# Substitutions in a nanobody designed against an Actinomyces oxidoreductase

Target, an oxidoreductase from Actinomyces (possibly a single domain): MPLVSWEPLRGSADALDPVAEALGGDPSKSLLVQETAELAAVAASLGKPTQLIWQRLRRGIYHEAILSVEGVITLSDGRSFTDPTSAANAAQAVTDADGWRVWRVGVHGAHLGDLRDDLADRSF

Starting nanobody, numbered sequentially along the chain: QVQLVESGGGLVQVGGSLRLSCVVSGSVSSLGNIGWYRQAPGKRREMVADILSSGLTDYAGSVKGRFTISRDNAKKTSYLQMNNVKPEDTGVYYCRLLFYGDYWGQGTQVTVSS

Backbone model:
Amino acid sequence: MPLVSWEPLRGSADALDPVAEALGGDPSKSLLVQETAELAAVAASLGKPTQLIWQRLRRGIYHEAILSVEGVITLSDGRSFTDPTSAANAAQAVTDADGWRVWRVGVHGAHLGDLRDDLADRSF
Amino acid sequence: QVQLVESGGGLVQVGGSLRLSCVVSGSVSSLGNIGWYRQAPGKRREMVADILSSGLTDYAGSVKGRFTISRDNAKKTSYLQMNNVKPEDTGVYYCRLLFYGDYWGQGTQVTVSS
């Protein structure tokens, strides 16, 4: 009976709609807001304009960016983003990059995700 | 093939100045991060300064305020201006290009004497 299930009409689907409605109906917007806040916190902890580098020698990948103290990532072509994943996707022209794993703080530094996680741990 | 050639090393008196140059040649259309590193005898190679293609610089704390890195993209050249040099600045200075590859020059000796 693929046509009828009162549970999806009343239970599970309705229970998720209020959360999606409060966040503009798109769960990906909620993730973007969270990533934006996390990036801003990392940027503030660094306290200065900071080099970001994404390099994978075997894959022929190289991208530079600048992370401002305010949490804005600016790519070498001038495009700007407030979350690491959008910046990474734009830089490599893909849709499935993980910006927290690909962007490193300088040539020898930690990945952004490590800094984000370090800040979360210090909240304890 | 990409080659990096450092020049401008030599003997310099304490408190003096010296300018190092790094020329990048070969089959590259543009440059990425260019850095200067140094190695004293018996020590590990350490970062001195680097500069993004956009011009954003970073410096080791031991040289901040005394050394200035710059680049001329048209000439595919980076410069390290070394001012108020100290004996601790003695070592072999290497240029590094980070781009789609990771390239090093052969080094140029800097010796600071009293």
């Amino acid at each position: 009976m693929p046509l009828v299930s009162w549970e999806p009409l009343r239970g599970s689907a309705d229970a998720l709609d209020p959360v999606a409605e409060a966040l503009g109906g798109d769960p990906s917007k909620s993730l973007l807001v969270q990533e934006t806040a996390e990036l801003a916190a990392v940027a503030a902890s660094l306290g200065k304009p900071t080099q970001l580098i994404w390099q994978r020698l075997r894959r022929g990948i190289y991208h530079e960016a600048i992370l401002s103290v305010e949490g804005v990532i600016t790519l070498s072509d001038g495009r700007s983003f407030t979350d690491p994943t959008s910046a990474a996707n734009a830089a490599q022209a893909v849709t499935d990059a993980d910006g927290w794993r690909v962007w490193r703080v300088g040539v020898h530094g930690a990945h952004l995700g490590d800094l984000r996680d370090d800040l979360a741990d210090r909240s304890f | 093939q990409v080659q990096l050639v450092e020049s401008g090393g030599g003997l310099v008196q304490v408190g003096g100045s010296l300018r190092l140059s790094c020329v990048v040649s070969g089959s590259v259309s543009s440059l990425g991060n260019i850095g200067w590193y140094r190695q004293a005898p018996g020590k590990r190679r350490e970062m001195v300064a680097d500069i993004l293609s956009s011009g954003l610089t970073d410096y080791a704390g031991s040289v901040k305020g005394r050394f200035t890195i710059s680049r001329d993209n048209a000439k595919k050249t980076s410069y390290l201006q070394m001012n108020n040099v100290k004996p601790e600045d003695t070592g072999v200075y290497y240029c590094r290009l980070l781009f789609y590859g990771d390239y090093w020059g052969q080094g140029t000796q800097v010796t600071v004497s009293s």

All structures and effects described here are predictions from a structural model, plausible but untested by experiment.

## 1. D to P at position 58

In the nanobody's CDR2, D58 forms a salt bridge with target K48. Proline here is predicted to be strongly deleterious, and the starting design remains the parent. The mutant has no reliable bound pose. Proline removes the negative charge and constrains the backbone, and either change could be responsible.

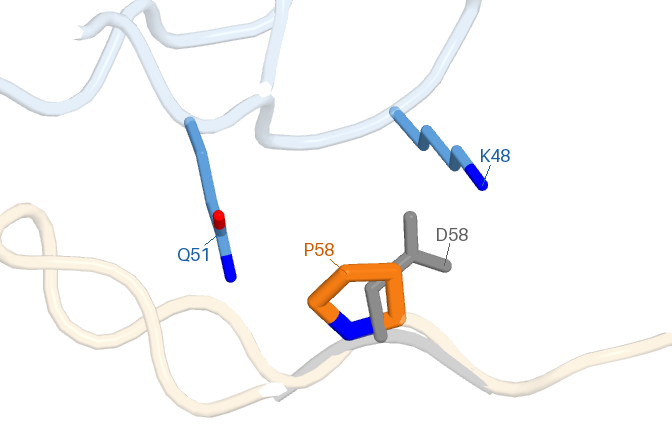
D to P at position 58, overlaid on the parent's pose, with the old side chain gray, the new one orange and target K48 and Q51 blue. Dashes in these pictures mark polar contacts in a single prediction; the text counts only contacts that most of the models share.

## 2. Y to R at position 100

Y100 in CDR3 rests against target G60, I61 and Y62. With arginine, predicted affinity rises, and this mutant becomes the parent. R100 keeps only the contact with G60, so the contacts do not explain the gain. A flexible, charged side chain may suit a partly exposed position better than a ring does.

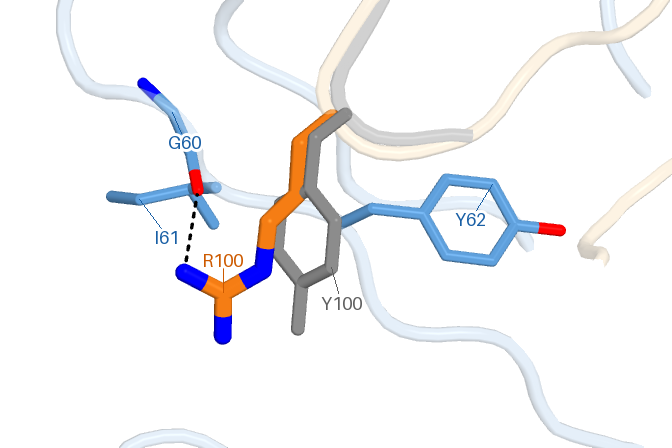
Y to R at position 100, beside target G60, I61 and Y62.

## 3. N to D at position 33

N33 in CDR1 hydrogen-bonds to target Q51 and makes a backbone hydrogen bond with target Y62. The aspartate mutant is predicted to bind far worse and is dropped. The model cannot place it with confidence. Aspartate has nearly the shape of asparagine, so the likely problem is its charge, which is costly to bury and could repel target E64.

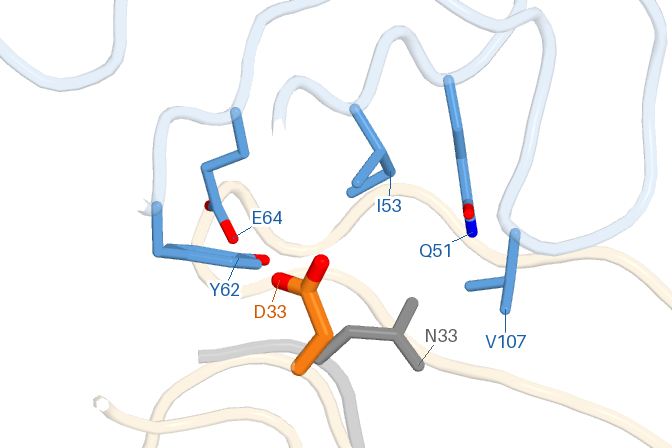
N to D at position 33, overlaid on the parent's pose near target Q51, Y62 and E64.

## 4. D to M at position 102

D102 in CDR3 lies against target L57. Methionine makes a much poorer predicted binder, so aspartate stays. No convincing complex emerges. A hydrophobic side chain might seem a natural partner for leucine, which suggests that aspartate contributes something beyond this contact.

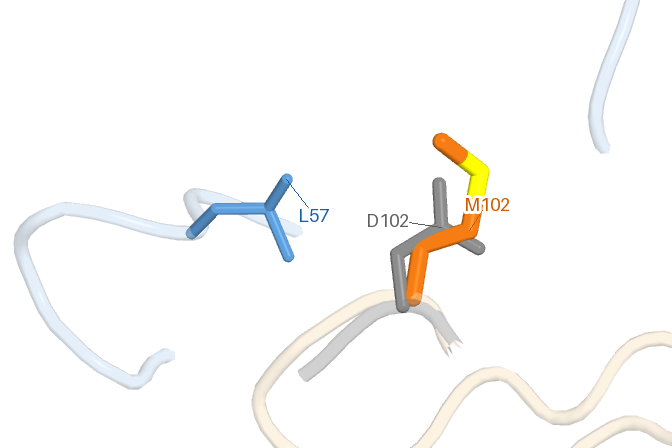
D to M at position 102, overlaid on the parent's pose beside target L57.

## 5. S to T at position 54, R to H at position 100, G to Y at position 101

S54 in CDR2 makes a backbone hydrogen bond with target E64. In CDR3, R100 touches target G60, while G101 grazes target Q55 and L57. Predicted affinity falls sharply with these substitutions, and the parent is kept. The mutant's pose is uncertain. Tyrosine in place of glycine could crowd the loop, but the three effects cannot be separated.

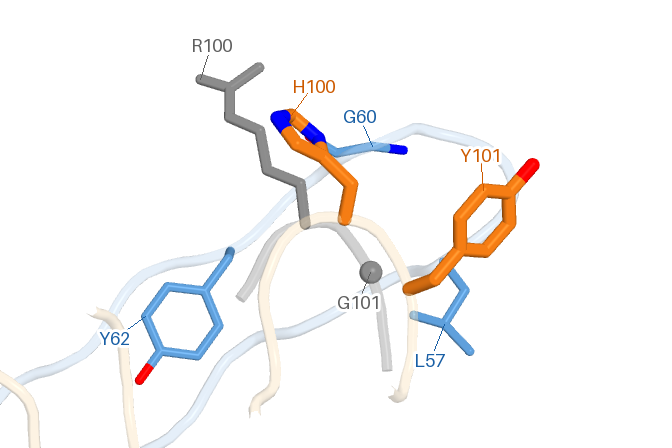
R to H at position 100 and G to Y at position 101, overlaid on the parent's pose near target L57, G60 and Y62.

## 6. S to D at position 53

S53 in CDR2 holds target E64 through both backbone and side-chain hydrogen bonding. Aspartate is predicted to be highly deleterious and is not retained. There is no dependable pose to inspect, but replacing a hydroxyl donor with a carboxylate beside glutamate probably turns attraction into repulsion.

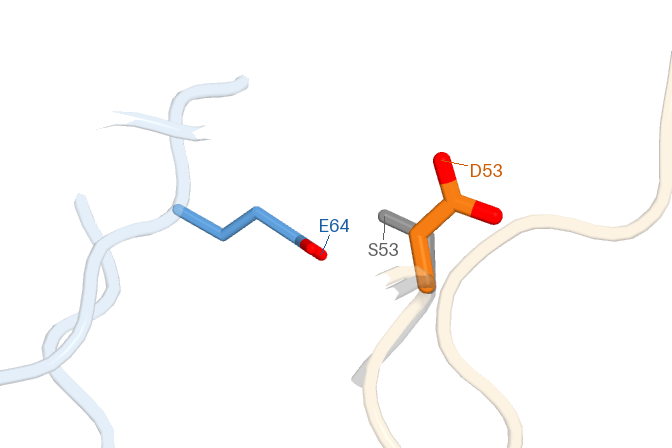
S to D at position 53, overlaid on the parent's pose beside target E64.

## 7. R to F at position 100

The parent's R100 contacts target G60 from CDR3. The phenylalanine mutant is predicted to bind much more weakly, so arginine stays. The model finds no clear way to seat it. Phenylalanine differs from the original tyrosine only by a missing hydroxyl, which suggests that this position needs a polar tip.

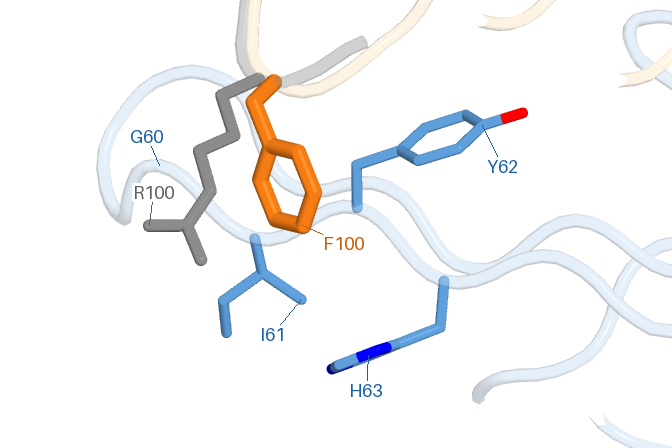
R to F at position 100, overlaid on the parent's pose near target G60, I61, Y62 and H63.

## 8. R to G at position 96

R96, at the base of CDR3, only brushes target V107 and H108. With glycine, predicted affinity falls steeply, and the parent stands. The mutant has no trustworthy pose, a large effect for such faint contacts. Removing the whole side chain may loosen the support for CDR3.

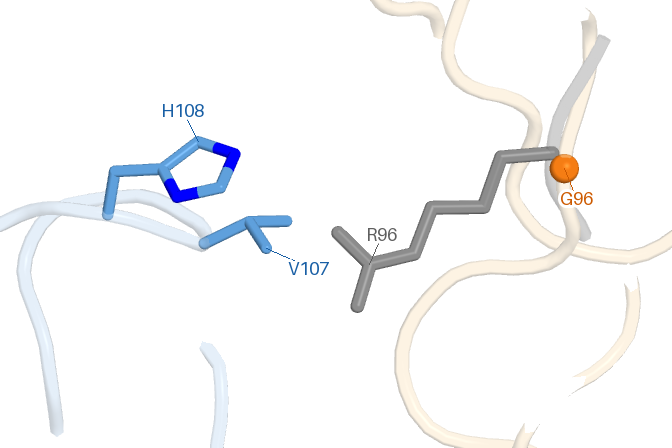
R to G at position 96, overlaid on the parent's pose near target V107 and H108.

## 9. D to E at position 50, L to Q at position 52, L to Y at position 56

These CDR2 residues surround target Q51. D50 hydrogen-bonds to it, and L52 lies against it and target E64. L56 makes a backbone hydrogen bond with Q51 and covers target P49, T50, Q51 and I66. The combination is predicted to bind far worse and is discarded. Its placement is unresolved. The substitutions probably disturb a close fit around Q51, though none can be blamed individually.

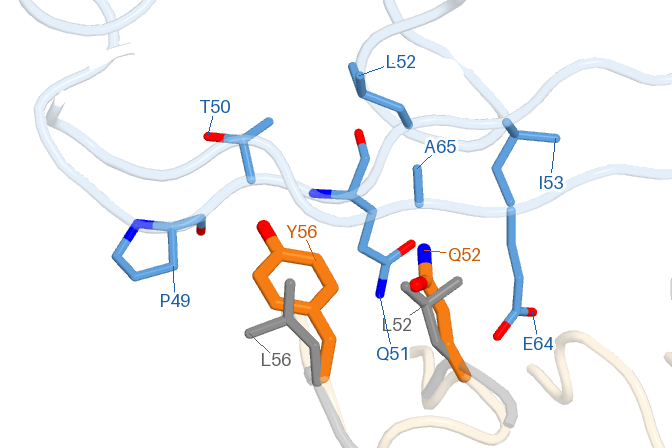
L to Q at position 52 and L to Y at position 56, overlaid on the parent's pose near target P49, T50, Q51 and E64.

## 10. D to S at position 102

Here CDR3's D102, which leans on target L57, gives way to a small polar residue. Serine is predicted to be strongly deleterious, leaving the parent unchanged. No reliable complex is obtained. Since methionine and serine both fare badly, the carboxylate itself may matter, perhaps by helping to shape the loop.

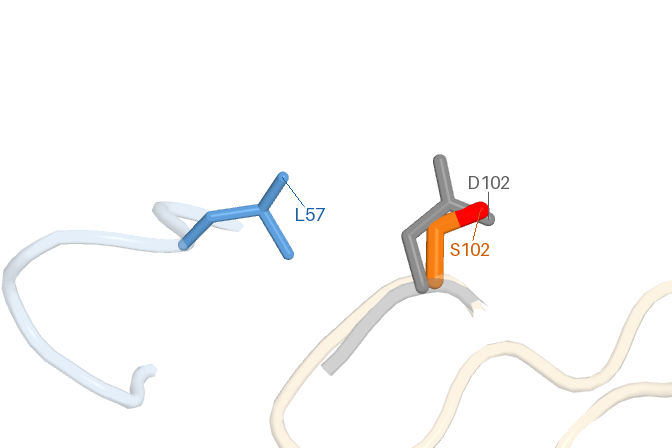
D to S at position 102, overlaid on the parent's pose beside target L57.

## 11. G to V at position 101

G101 in CDR3 makes only glancing contact with target Q55 and L57. Valine is predicted to be neutral and is not carried forward. V101 touches the same residues just as lightly, while the nanobody's D102 gains a hydrogen bond to Q55. There appears to be room for a modest side chain, but the added bond brings no clear net benefit.

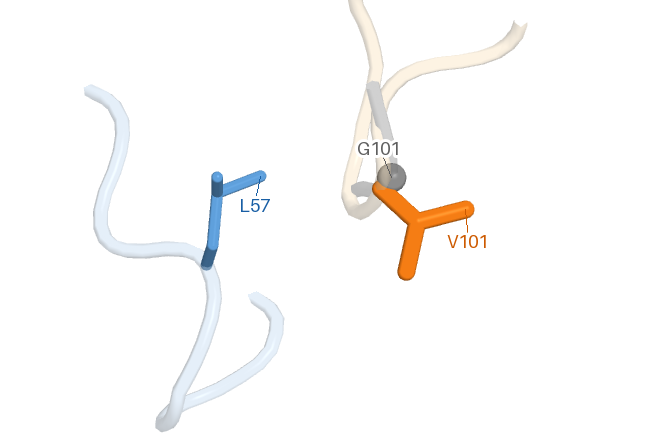
G to V at position 101, beside target L57.

## 12. D to W at position 50, S to D at position 54, T to K at position 57

Within CDR2, D50 hydrogen-bonds to target Q51, S54 makes a backbone hydrogen bond with target E64, and T57 just reaches Q51. This mutant is a far poorer predicted binder and is set aside. The model gives it no definite pose. Tryptophan could crowd Q51 and the new aspartate could repel E64, but neither is tested alone.

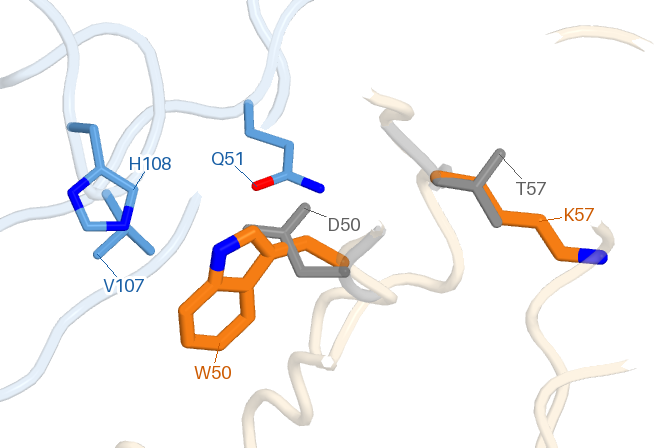
D to W at position 50 and T to K at position 57, overlaid on the parent's pose near target Q51, V107 and H108.

## 13. L to F at position 56

L56 in CDR2 sits against target P49, T50, Q51 and I66, with a backbone hydrogen bond to Q51. The phenylalanine mutant is predicted to bind more weakly, so leucine stays.

F56 touches the same residues but loses the backbone bond. Elsewhere in the nanobody, R96 gains a hydrogen bond to target H108, M47 loses contact with H108, and K64 is no longer near the like charge of target K48. The larger ring seems to shift the nanobody, at a cost that outweighs the favorable changes.

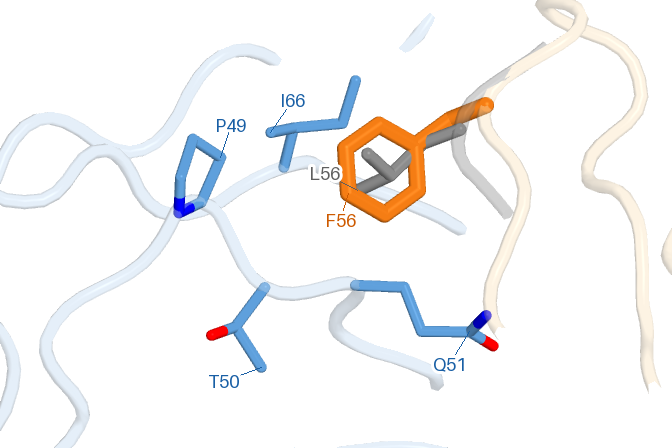
L to F at position 56, against target P49, T50, Q51 and I66.

## 14. D to I at position 50, L to K at position 52, F to I at position 99

In CDR2, D50 hydrogen-bonds to target Q51, and L52 contacts target Q51 and E64. In CDR3, F99 rests on target Y62 and makes a backbone hydrogen bond with target Q55. Predicted affinity falls greatly, and none of the substitutions is kept. With no credible pose, the cause is unclear. Isoleucine cannot reproduce D50's hydrogen bond, but altered packing in either loop could matter as much.

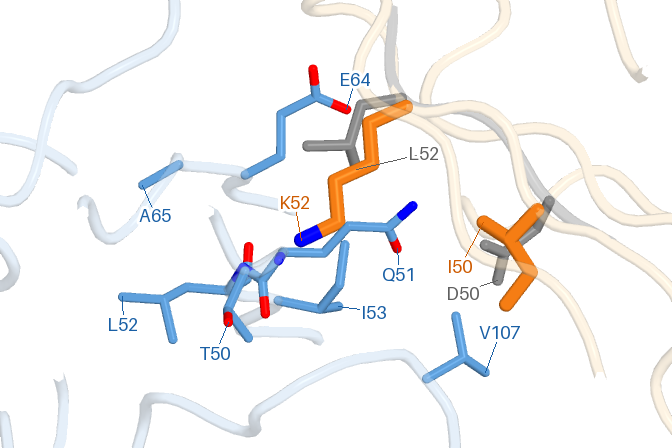
L to K at position 52 and D to I at position 50, overlaid on the parent's pose near target Q51, I53 and E64.

## 15. G to L at position 32, L to S at position 52, L to T at position 56

G32 in CDR1 skims target Y62 and E64. The CDR2 leucines together cover target P49, T50, Q51, E64 and I66. The mutant is predicted to bind much worse, so the parent is retained. Its bound arrangement is uncertain. Smaller polar residues probably give up the leucines' packing, and added bulk at position 32 may also interfere.

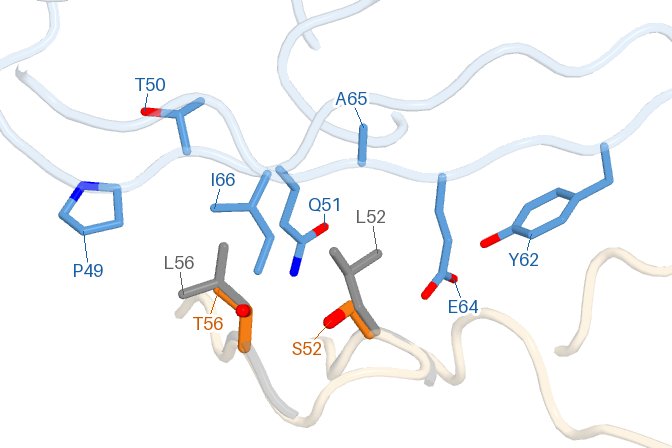
L to T at position 56 and L to S at position 52, overlaid on the parent's pose near target P49, Q51, E64 and I66.

## 16. N to L at position 33

CDR1's N33 has a hydrogen bond to target Q51 and a backbone hydrogen bond with target Y62. Leucine is predicted to be beneficial, and this mutant, which also carries R100, becomes the parent.

L33 keeps the backbone bond and now presses against target V107. The bond to Q51 disappears, as does the backbone bond between the nanobody's F99 and target Q55. Taken with the aspartate result, this suggests a sheltered site where nonpolar packing is worth more than a polar side chain.

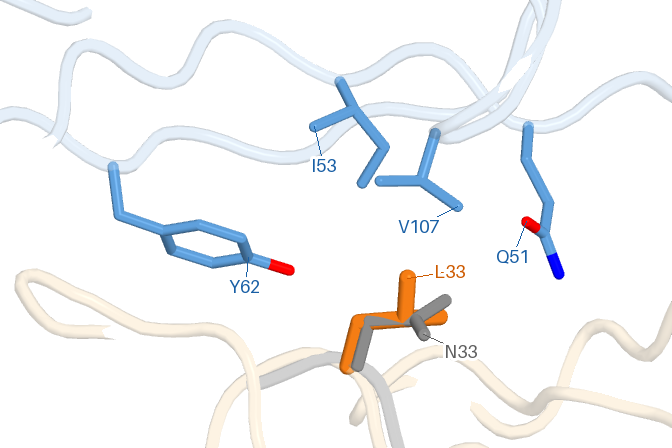
N to L at position 33, among target Q51, I53, Y62 and V107.

## 17. R to K at position 96, L to F at position 98, F to Q at position 99

In the new parent's CDR3, R96 lightly touches target V107 and H108, L98 contacts target Q55 and V107, and F99 lies on target Y62. The mutant is predicted to bind more tightly and becomes the parent, carrying all three substitutions forward.

K96 has no persistent target contact, and F98 rests on V107. Q99 keeps the Y62 contact and restores the backbone hydrogen bond with Q55. The nanobody's D102 also gains a hydrogen bond to Q55, and its L52 reaches target I66. CDR3 may be seated better overall, but no single substitution can take the credit.

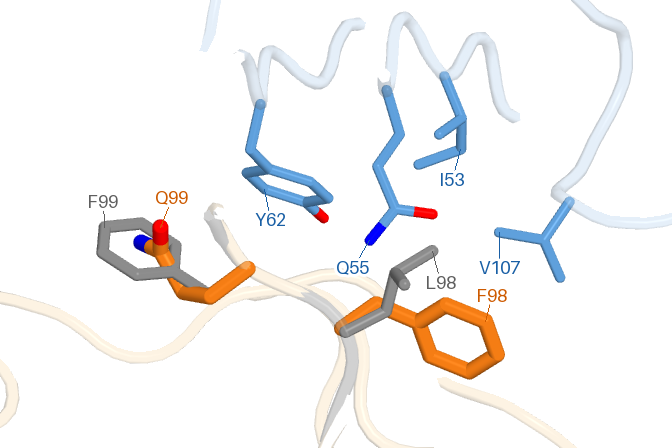
L to F at position 98 and F to Q at position 99, near target I53, Q55, Y62 and V107.

## 18. L to I at position 56

L56 in CDR2 still covers target P49, T50, Q51 and I66 and makes its backbone hydrogen bond with Q51. Isoleucine gives a poorer predicted binder and is not adopted. I56 keeps the bond but loses T50, and the nanobody's L52 loses contact with I66. As with phenylalanine, hydrophobicity alone seems insufficient, and branching nearer the backbone probably fits this surface less well.

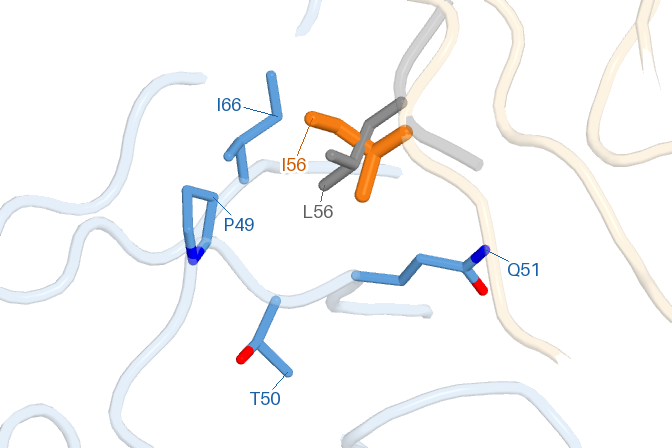
L to I at position 56, against target P49, T50, Q51 and I66.

## The final design and what the target favors

Mutant 17 is the best design overall. It differs from the start by L33, K96, F98, Q99 and R100, and is predicted to bind far better, with a confidently modelled interface.

Final sequence: QVQLVESGGGLVQVGGSLRLSCVVSGSVSSLGLIGWYRQAPGKRREMVADILSSGLTDYAGSVKGRFTISRDNAKKTSYLQMNNVKPEDTGVYYCKLFQRGDYWGQGTQVTVSS

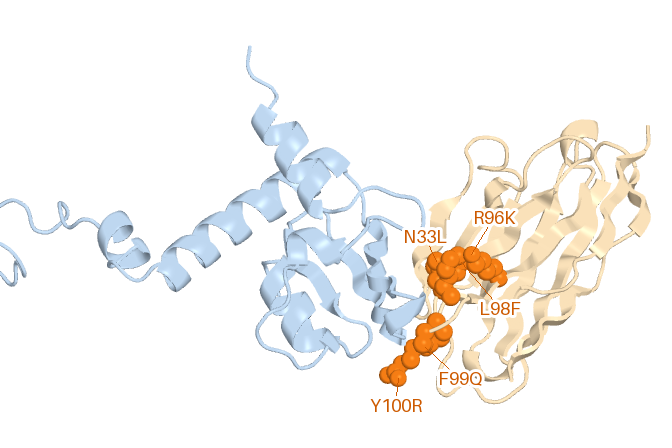
The whole final complex, with the target pale blue, the nanobody pale orange and side chains that differ from the start as orange spheres.

The predictions favor preserving CDR2. Leucine at position 56 fits target P49, T50, Q51 and I66 better than phenylalanine or isoleucine does. Serine at position 53 supplies a hydrogen-bond donor for target E64, and aspartate at position 58 pairs with target K48. The nanobody's D50 and L52 complete the fit around Q51, although they are changed only in combinations. Framework residues Y37 and M47 contact target H108 and remain untested.

In CDR1 and CDR3, the predictions favor a nonpolar side chain at position 33, against target I53 and V107, a long polar one such as arginine at position 100, and aspartate at position 102, beside target Q55 and L57. The nanobody's K96, F98 and Q99 are favored as a set, placing a ring on V107 and a backbone hydrogen bond at Q55.

The same predictions argue against acidic side chains at nanobody positions 33 and 53, proline at 58, glycine at 96, a purely hydrophobic ring at 100, loss of the carboxylate at 102, and replacing several residues around target Q51 at once.